Mutants of a minibinder against a Daphnia globin

The target was a globin domain-containing protein from Daphnia.

Target sequence: MSHTSPNGSQLLEDLQREQPETIASSDDNPIDPVTGLSQRERDYIQQSWHHVRQDLKAAGLGFFQAFFKAHPDYQLKFKKFADVPADQLADNKSFLVHAMSVMNAVTMVVDSLDDIPKLVNELKNLGKNHGRHNIKTENFRNLTVVLVAFLESALGSQLFPEDVKQSWIKALDVVVGVVATGLPQPSPDDDAGSAM

Starting binder sequence: KYEIFKELIEFVKENGGDSDSKDFVQFLESLIAFNDKELEEFVEDFKKDFLNGDYTYLEFAASGVVDMTTEEFLKEVE

A model of the two together, with the target as the first chain:
């Protein structure tokens, strides 16, 4: 929609002659109607995440150390590592399972930016899965704020400039909104014994 | 590594778990980053916890997103 074609009937005639599979020219920046993300924004997210996934385990450790530093009360929600000091988390297998699960979820979001119906369905399921743990929309929002700050710090301004940062913020706002639609009503059932 | 995952899947089936659930497959995906020694040690701890009714490891994995079956998972790690 920011695509300004050169003037002239020849360009219009050429575009009409192209088949649907060739509509995406080099100047197109289509906006996904569900997420509001442009193709450029989706590319920025995928390209920046490419650097992170080169060592996803280290990224998960770093992110969650930052997250628990910013929100120490959230660590208390995890019985198996609630009392584990920050410098011992890397050796705690329960923590690593959770860290990798979250990193895999972010990876799935990034990899599904080209298949929005699939992305939306999986995010609603993510919300349903967390309803059993008394997790609220605010908790997901706080996690995304720390994630953006972590990416900025880990990648630096050359790999995470303002346009890339804003693309992540925009995408993660959509993610939180969709996850929230999968959360149960305000009094979630905390029956962890039936999970399996 | 394939054999360790197969053992874990069979253990869950034999002990009353739903080895085909999305939560369990998400849990398996979280273990791919473990090396063989870490995985063997973790499986021992998981079995003890599972038999005692402690499903915390599966609850941790519930934050993941996965779109494959247990059979597809095993094929990928083969």
């Amino acid at each position: 929609m920011s695509h300004t074609s050169p003037n002239g009937s020849q360009l219009l005639e050429d575009l009409q002659r192209e088949q649907p599979e060739t509509i995406a020219s080099s100047d197109d920046n289509p906006i996904d109607p569900v997420t509001g993300l442009s193709q450029r924004e989706r590319d920025y997210i995928q390209q920046s995440w490419h650097h992170v996934r080169q060592d996803l385990k280290a990224a998960g450790l770093g992110f969650f150390q930052a997250f628990f530093k910013a929100h120490p009360d959230y660590q208390l929600k995890f019985k198996k590592f609630a009392d584990v000091p920050a410098d011992q988390l890397a050796d705690n297998k329960s923590f690593l399972v959770h860290a990798m699960s979250v990193m895999n979820a972010v990876t799935m979001v990034v990899d599904s930016l080209d298949d929005i119906p699939k992305l939306v369905n999986e995010l609603k399921n993510l919300g349903k899965n967390h309803g059993r743990h008394n997790i609220k929309t605010e908790n997901f929002r706080n996690l995304t704020v720390v994630l953006v700050a972590f990416l900025e710090s880990a990648l630096g301004s050359q790999l995470f400039p303002e346009d890339v940062k804003q693309s992540w913020i925009k995408a993660l706002d959509v993610v939180v909104g969709v996850v929230a639609t999968g959360l149960p009503q305000p009094s979630p059932d905390d029956d962890a014994g039936s999970a399996m | 590594k394939y054999e360790i995952f197969k053992e874990l899947i069979e253990f869950v089936k034999e002990n009353g778990g739903d080895s085909d659930s999305k939560d369990f497959v998400q849990f398996l995906e979280s273990l791919i980053a473990f090396n063989d020694k870490e995985l063997e040690e973790f499986v021992e701890d998981f079995k003890k916890d599972f038999l005692n009714g402690d499903y915390t490891y599966l609850e941790f994995a519930a934050s993941g997103v996965v779109d494959m079956t247990t059979e597809e998972f095993l094929k990928e790690v083969e």

Every structure and binding outcome here was predicted by computation, and none was measured.

The first mutant, K22H, scored level with the starting sequence. Neither lysine nor histidine at this spot in the binder's second helix held a lasting contact with the target. A backbone hydrogen bond appeared between binder Glu59 and target His133, to no evident benefit, and the start remained the parent sequence.

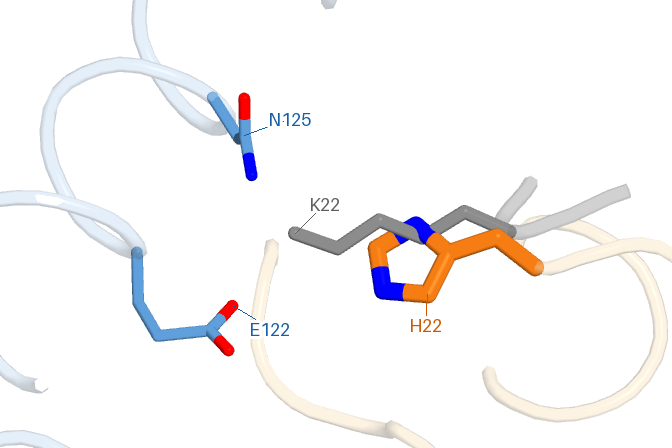
K22H near target Glu122 and Asn125, with the old side chain in gray, the new one in orange and target residues in blue. The close-ups each come from a single predicted structure, whose polar contacts are dashed; some don't hold up in repeat predictions, and the text doesn't count them.

D18I left predicted binding essentially unchanged. This binder loop position stayed free of the target whether acidic or hydrophobic. Elsewhere, binder Ala33 met target Lys57, while binder Glu29 lost its backbone hydrogen bond to target Asn104. The mutation was not kept.

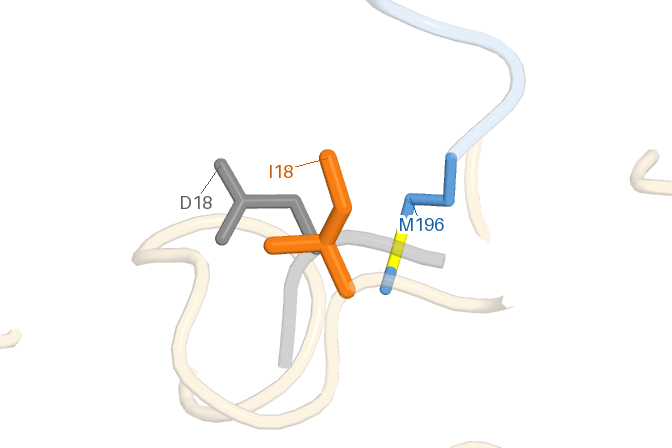
D18I, shown with target Met196.

With F60N, the modelled interaction got stronger. Phe60, in the binder's fourth helix, had rested against target Phe78 and His98. Asparagine gave up Phe78 but stayed against His98, adding a backbone hydrog​en bond to it and a hydrogen bond to target Ser94. A small polar residue probably suited these polar neighbours better than a ring that could offer Ser94 no such bond. Although a few contacts were lost elsewhere, F60N entered the parent sequence.

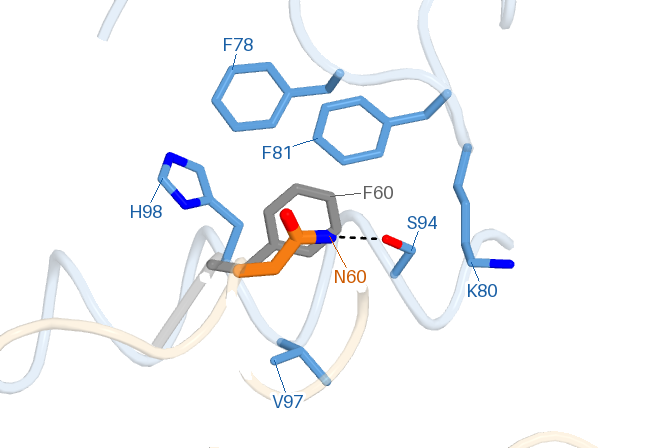
F60N among target Phe78, Ser94, Val97 and His98.

E78Q was predicted neither to boost nor to diminish binding. The binder's last residue made no sustained target contact with or without its side-chain charge, and the parent sequence stayed as it was.

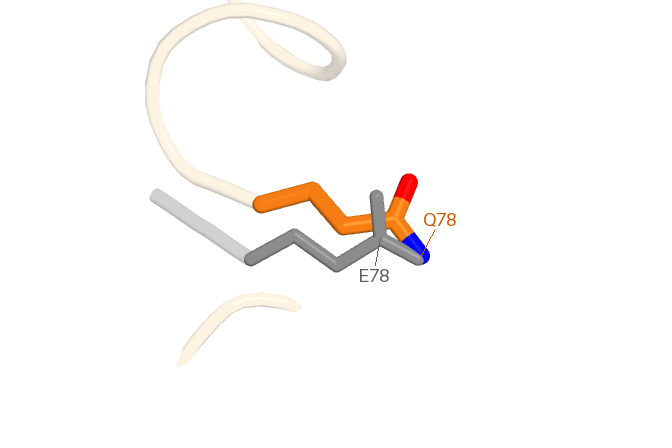
E78Q, with no target residue near enough to draw.

The double mutant F42Y+A61K scored below the parent sequence. In the binder's third helix, Tyr42 lay against target Lys93 and Val97, as phenylalanine had. In the fourth, Ala61 had made a backbone hydrogen bond to target Ser101, whereas Lys61 only grazed Ser101, Asn129 and His130. Binder Asn60 also lost its bond to target Ser94. Those missing bonds may explain the decline, though the mutations were not tested separately. Both were dropped.

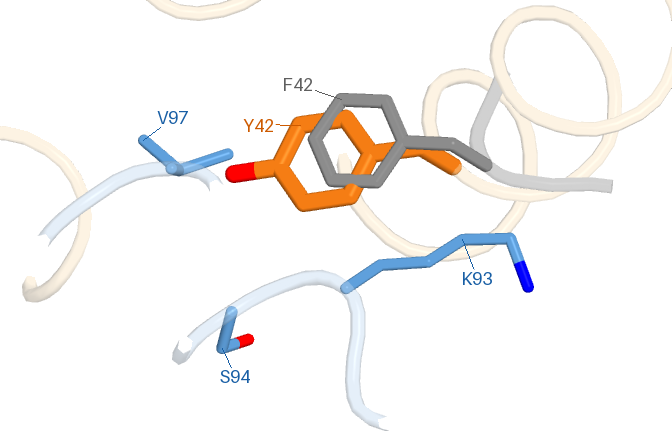
F42Y beside target Lys93, Ser94 and Val97.

D54E was predicted to diminish binding. Asp54, in the loop before the binder's fourth helix, had formed a salt bridge with Lys80 in a target loop, and glutamate found no regular partner. Since the charge was the same, the extra methylene presumably put the carboxylate out of position. Asp54 was retained.

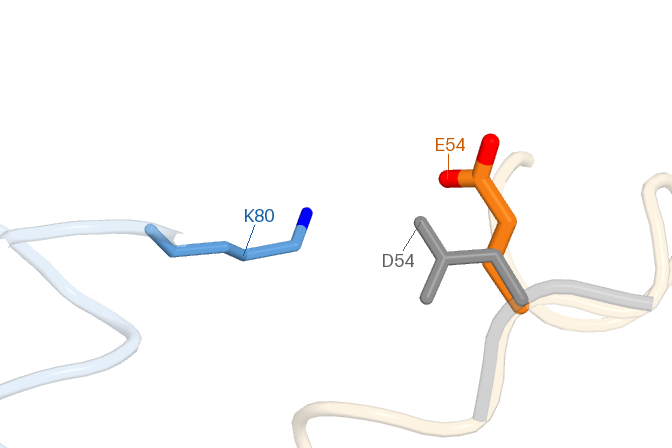
D54E next to target Lys80.

D54L+A62S was expected to be a much weaker binder. In the parent sequence, Asp54 paired with target Lys80, and the loop residue Ala62 brushed target Ser101 and His130. The mutant could not be placed reliably on the target, so its contacts were unknown. Leucine cannot form a salt bridge, which offered one plausible cause, but a cost from Ser62 could not be excluded. Neither mutation went forward.

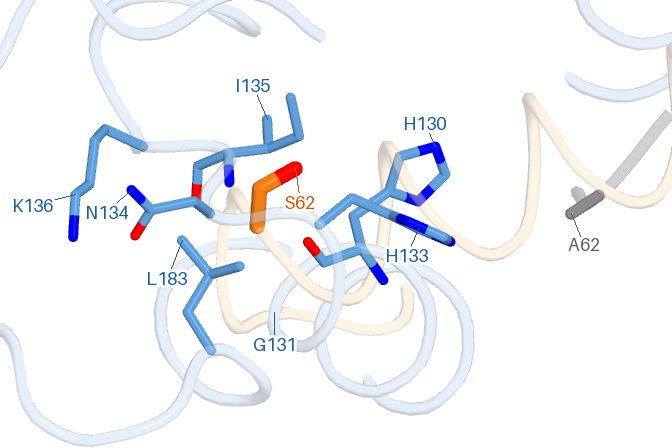
A62S laid onto the pose of the parent sequence, near target His130, Gly131, His133 and Asn134.

The modelled interaction got weaker with E38D. From the binder's third helix, Glu38 had formed a salt bridge with target Lys57 while touching target Lys93. The shorter aspartate paired with Lys93 instead, suggesting that glutamate's length was needed to reach Lys57. Binder Asn60 also shifted its packing from target His98 to Phe78. The parent sequence kept Glu38.

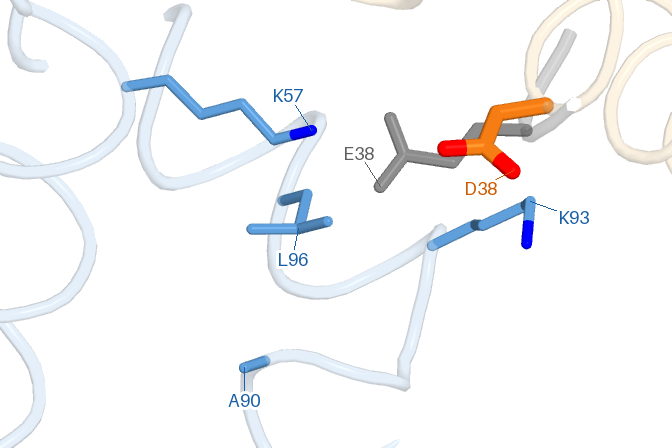
E38D with target Lys57, Ala90, Lys93 and Leu96.

S30A scored above the parent sequence. In the binder's second helix, serine and alanine both sat against target Val97 and Met100, and binder Phe34 now regained a contact with Val97. Burying a hydroxyl against nonpolar side chains is generally costly, so alanine was probably the better match for this patch. S30A was carried forward alongside F60N.

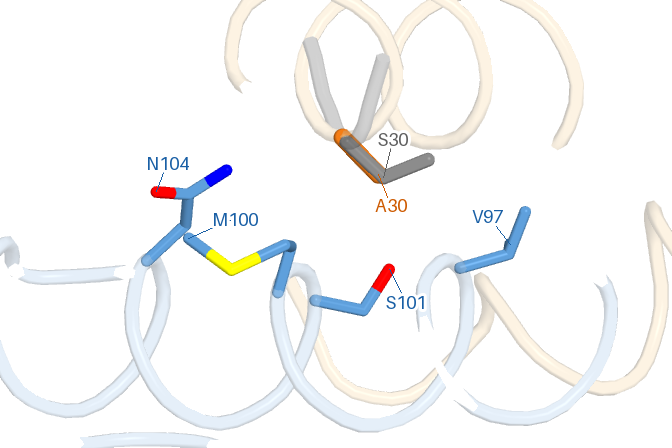
S30A facing target Val97, Met100, Ser101 and Asn104.

At the same position, A30L was predicted to diminish binding sharply. Leucine kept alanine's contacts with target Val97 and Met100 and extended to Ser101 and Asn104. Meanwhile, target Lys93 lost its contact with binder Phe34 and gained a salt bridge with binder Asp45. Despite touching more of the target, leucine may have been too bulky to let the helices sit properly together. Ala30 stayed.

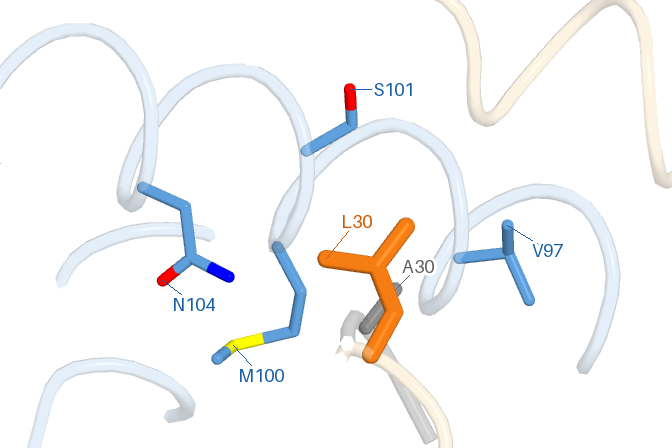
A30L facing target Val97, Met100, Ser101 and Asn104.

One residue along the binder helix, L31W scored far below the parent sequence. Leucine had only skimmed target Val97, and tryptophan pressed against it. Binder Phe34 moved from target Lys93 and Val97 to Lys57 and Met100, and binder Tyr57 came away from target Lys80. The large ring seemed to gain its contact by disturbing the surrounding fit, and it was discarded.

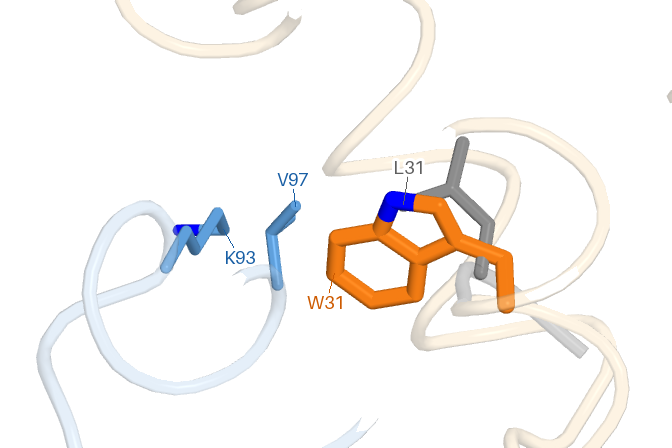
L31W beside target Lys93 and Val97.

D54E was tried again, now with Ala30 present, and was again expected to be a weaker binder. The salt bridge to target Lys80 disappeared with nothing in its place, and binder Thr56 lost contact with target Lys79. The repeat supported the idea that this loop needed the shorter acid, and Asp54 remained.

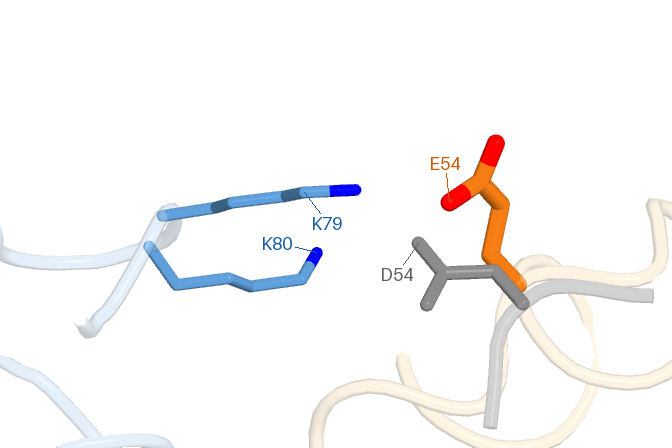
D54E with target Lys79 and Lys80.

With N60S, the modelled interaction held about steady. Serine reproduced asparagine's hydrogen bond to target Ser94 and its backbone bond and packing with His98, and also touched Val97. Further contacts, including a hydrogen bond from binder Ser63 to target His130, brought no clear advantage. Either small polar residue appeared to serve here, and the parent sequence kept Asn60.

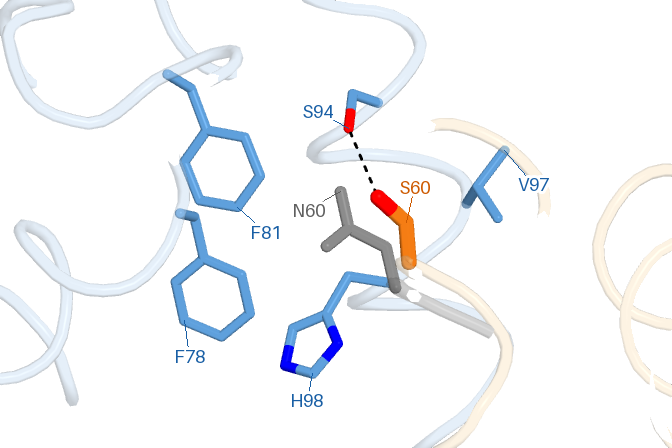
N60S among target Phe78, Phe81, Ser94, Val97 and His98.

F42I+E78Q was predicted to boost binding. Binder Ile42 touched target Lys93 and Val97, just as phenylalanine had, and position 78 still had no target partner. Because E78Q alone had been neutral earlier, F42I was the likelier cause. Its own contacts did not explain the gain, but a smaller side chain may have let its neighbours settle: binder Tyr57 reached target Val97, and binder Phe34 exchanged target Lys93 for Lys57 and Met100. The backbone hydrogen bond from binder Ala61 to target Ser101 was lost. Both mutations joined the parent sequence.

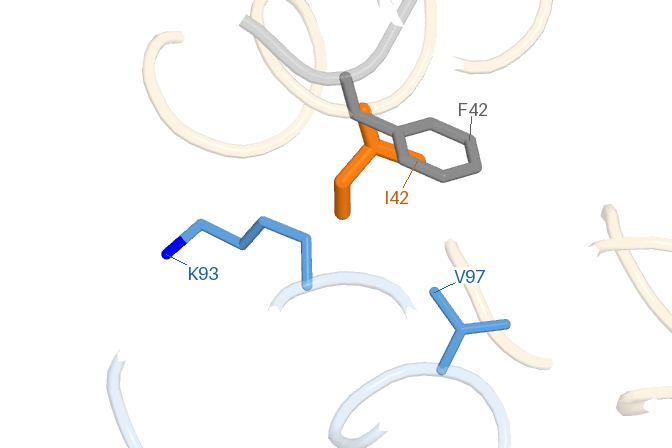
F42I against target Lys93 and Val97.

K22Q+E29F+A30V, all in the binder's second helix, was expected to be a stronger binder than the parent sequence. Gln22 lost lysine's faint contact with target Asn125, and Phe29, like the glutamate before it, only grazed target Asn104. Ala30 had by now been touching just target Met100, whereas Val30 lay against Val97 and Ser101. Binder Ala61 recovered its backbone bond to target Ser101, and binder Tyr57 gained target Lys93. Valine may have filled the space without leucine's crowding, but no mutant isolated its contribution. All three mutations were kept.

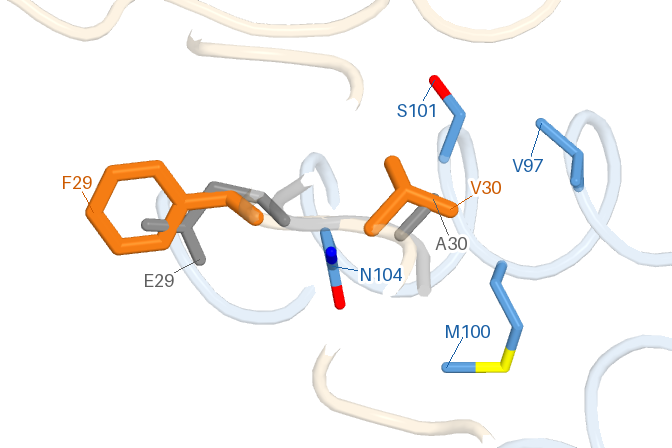
A30V and E29F with target Val97, Met100, Ser101 and Asn104.

That mutant was the best overall. It carried K22Q+E29F+S30V+F42I+F60N+E78Q relative to the start, scored far above it, and had a confidently predicted interface.

Final binder sequence: KYEIFKELIEFVKENGGDSDSQDFVQFLFVLIAFNDKELEEIVEDFKKDFLNGDYTYLENAASGVVDMTTEEFLKEVQ

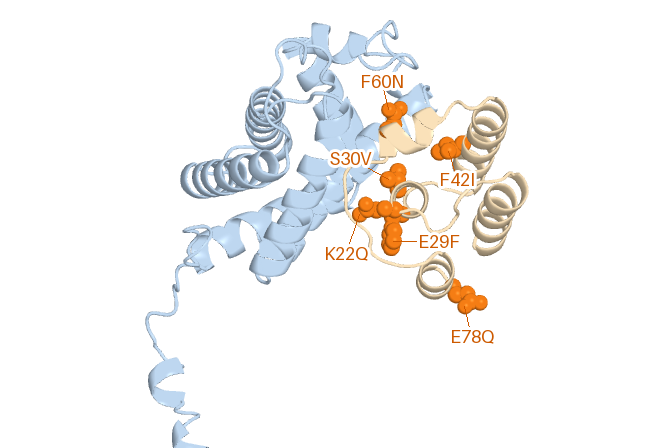
The final complex, with the target in pale blue, the binder in pale orange and side chains that differ from the start as orange spheres.

Taken together, the predictions favored a binder that covered the target helix around Val97 with closely fitted, largely nonpolar side chains. Binder Phe27, Val30, Phe34, Ile42 and Tyr57 all met Val97, while Ala33 and Phe34 covered target Met100. Binder position 30 did best with a small nonpolar residue, either alanine or, in combination with other mutations, valine, and position 42 appeared to prefer isoleucine to an aromatic ring. At binder position 60, the predictions favored asparagine or serine, hydrogen bonded to target Ser94 and, through the backbone, to His98.

Around that core, they favored acids of the right length for the target's lysines: binder Glu38 for Lys57, Glu41 for Lys93, and Asp49 and Asp54 for Lys80. The changes to avoid were swaps between aspartate and glutamate at binder positions 38 and 54, the bulk of leucine at 30 or tryptophan at 31, and the pairs F42Y+A61K and D54L+A62S. Single mutations at binder positions 18, 22 and 78, which had no firm hold on the target, made little difference to predicted binding.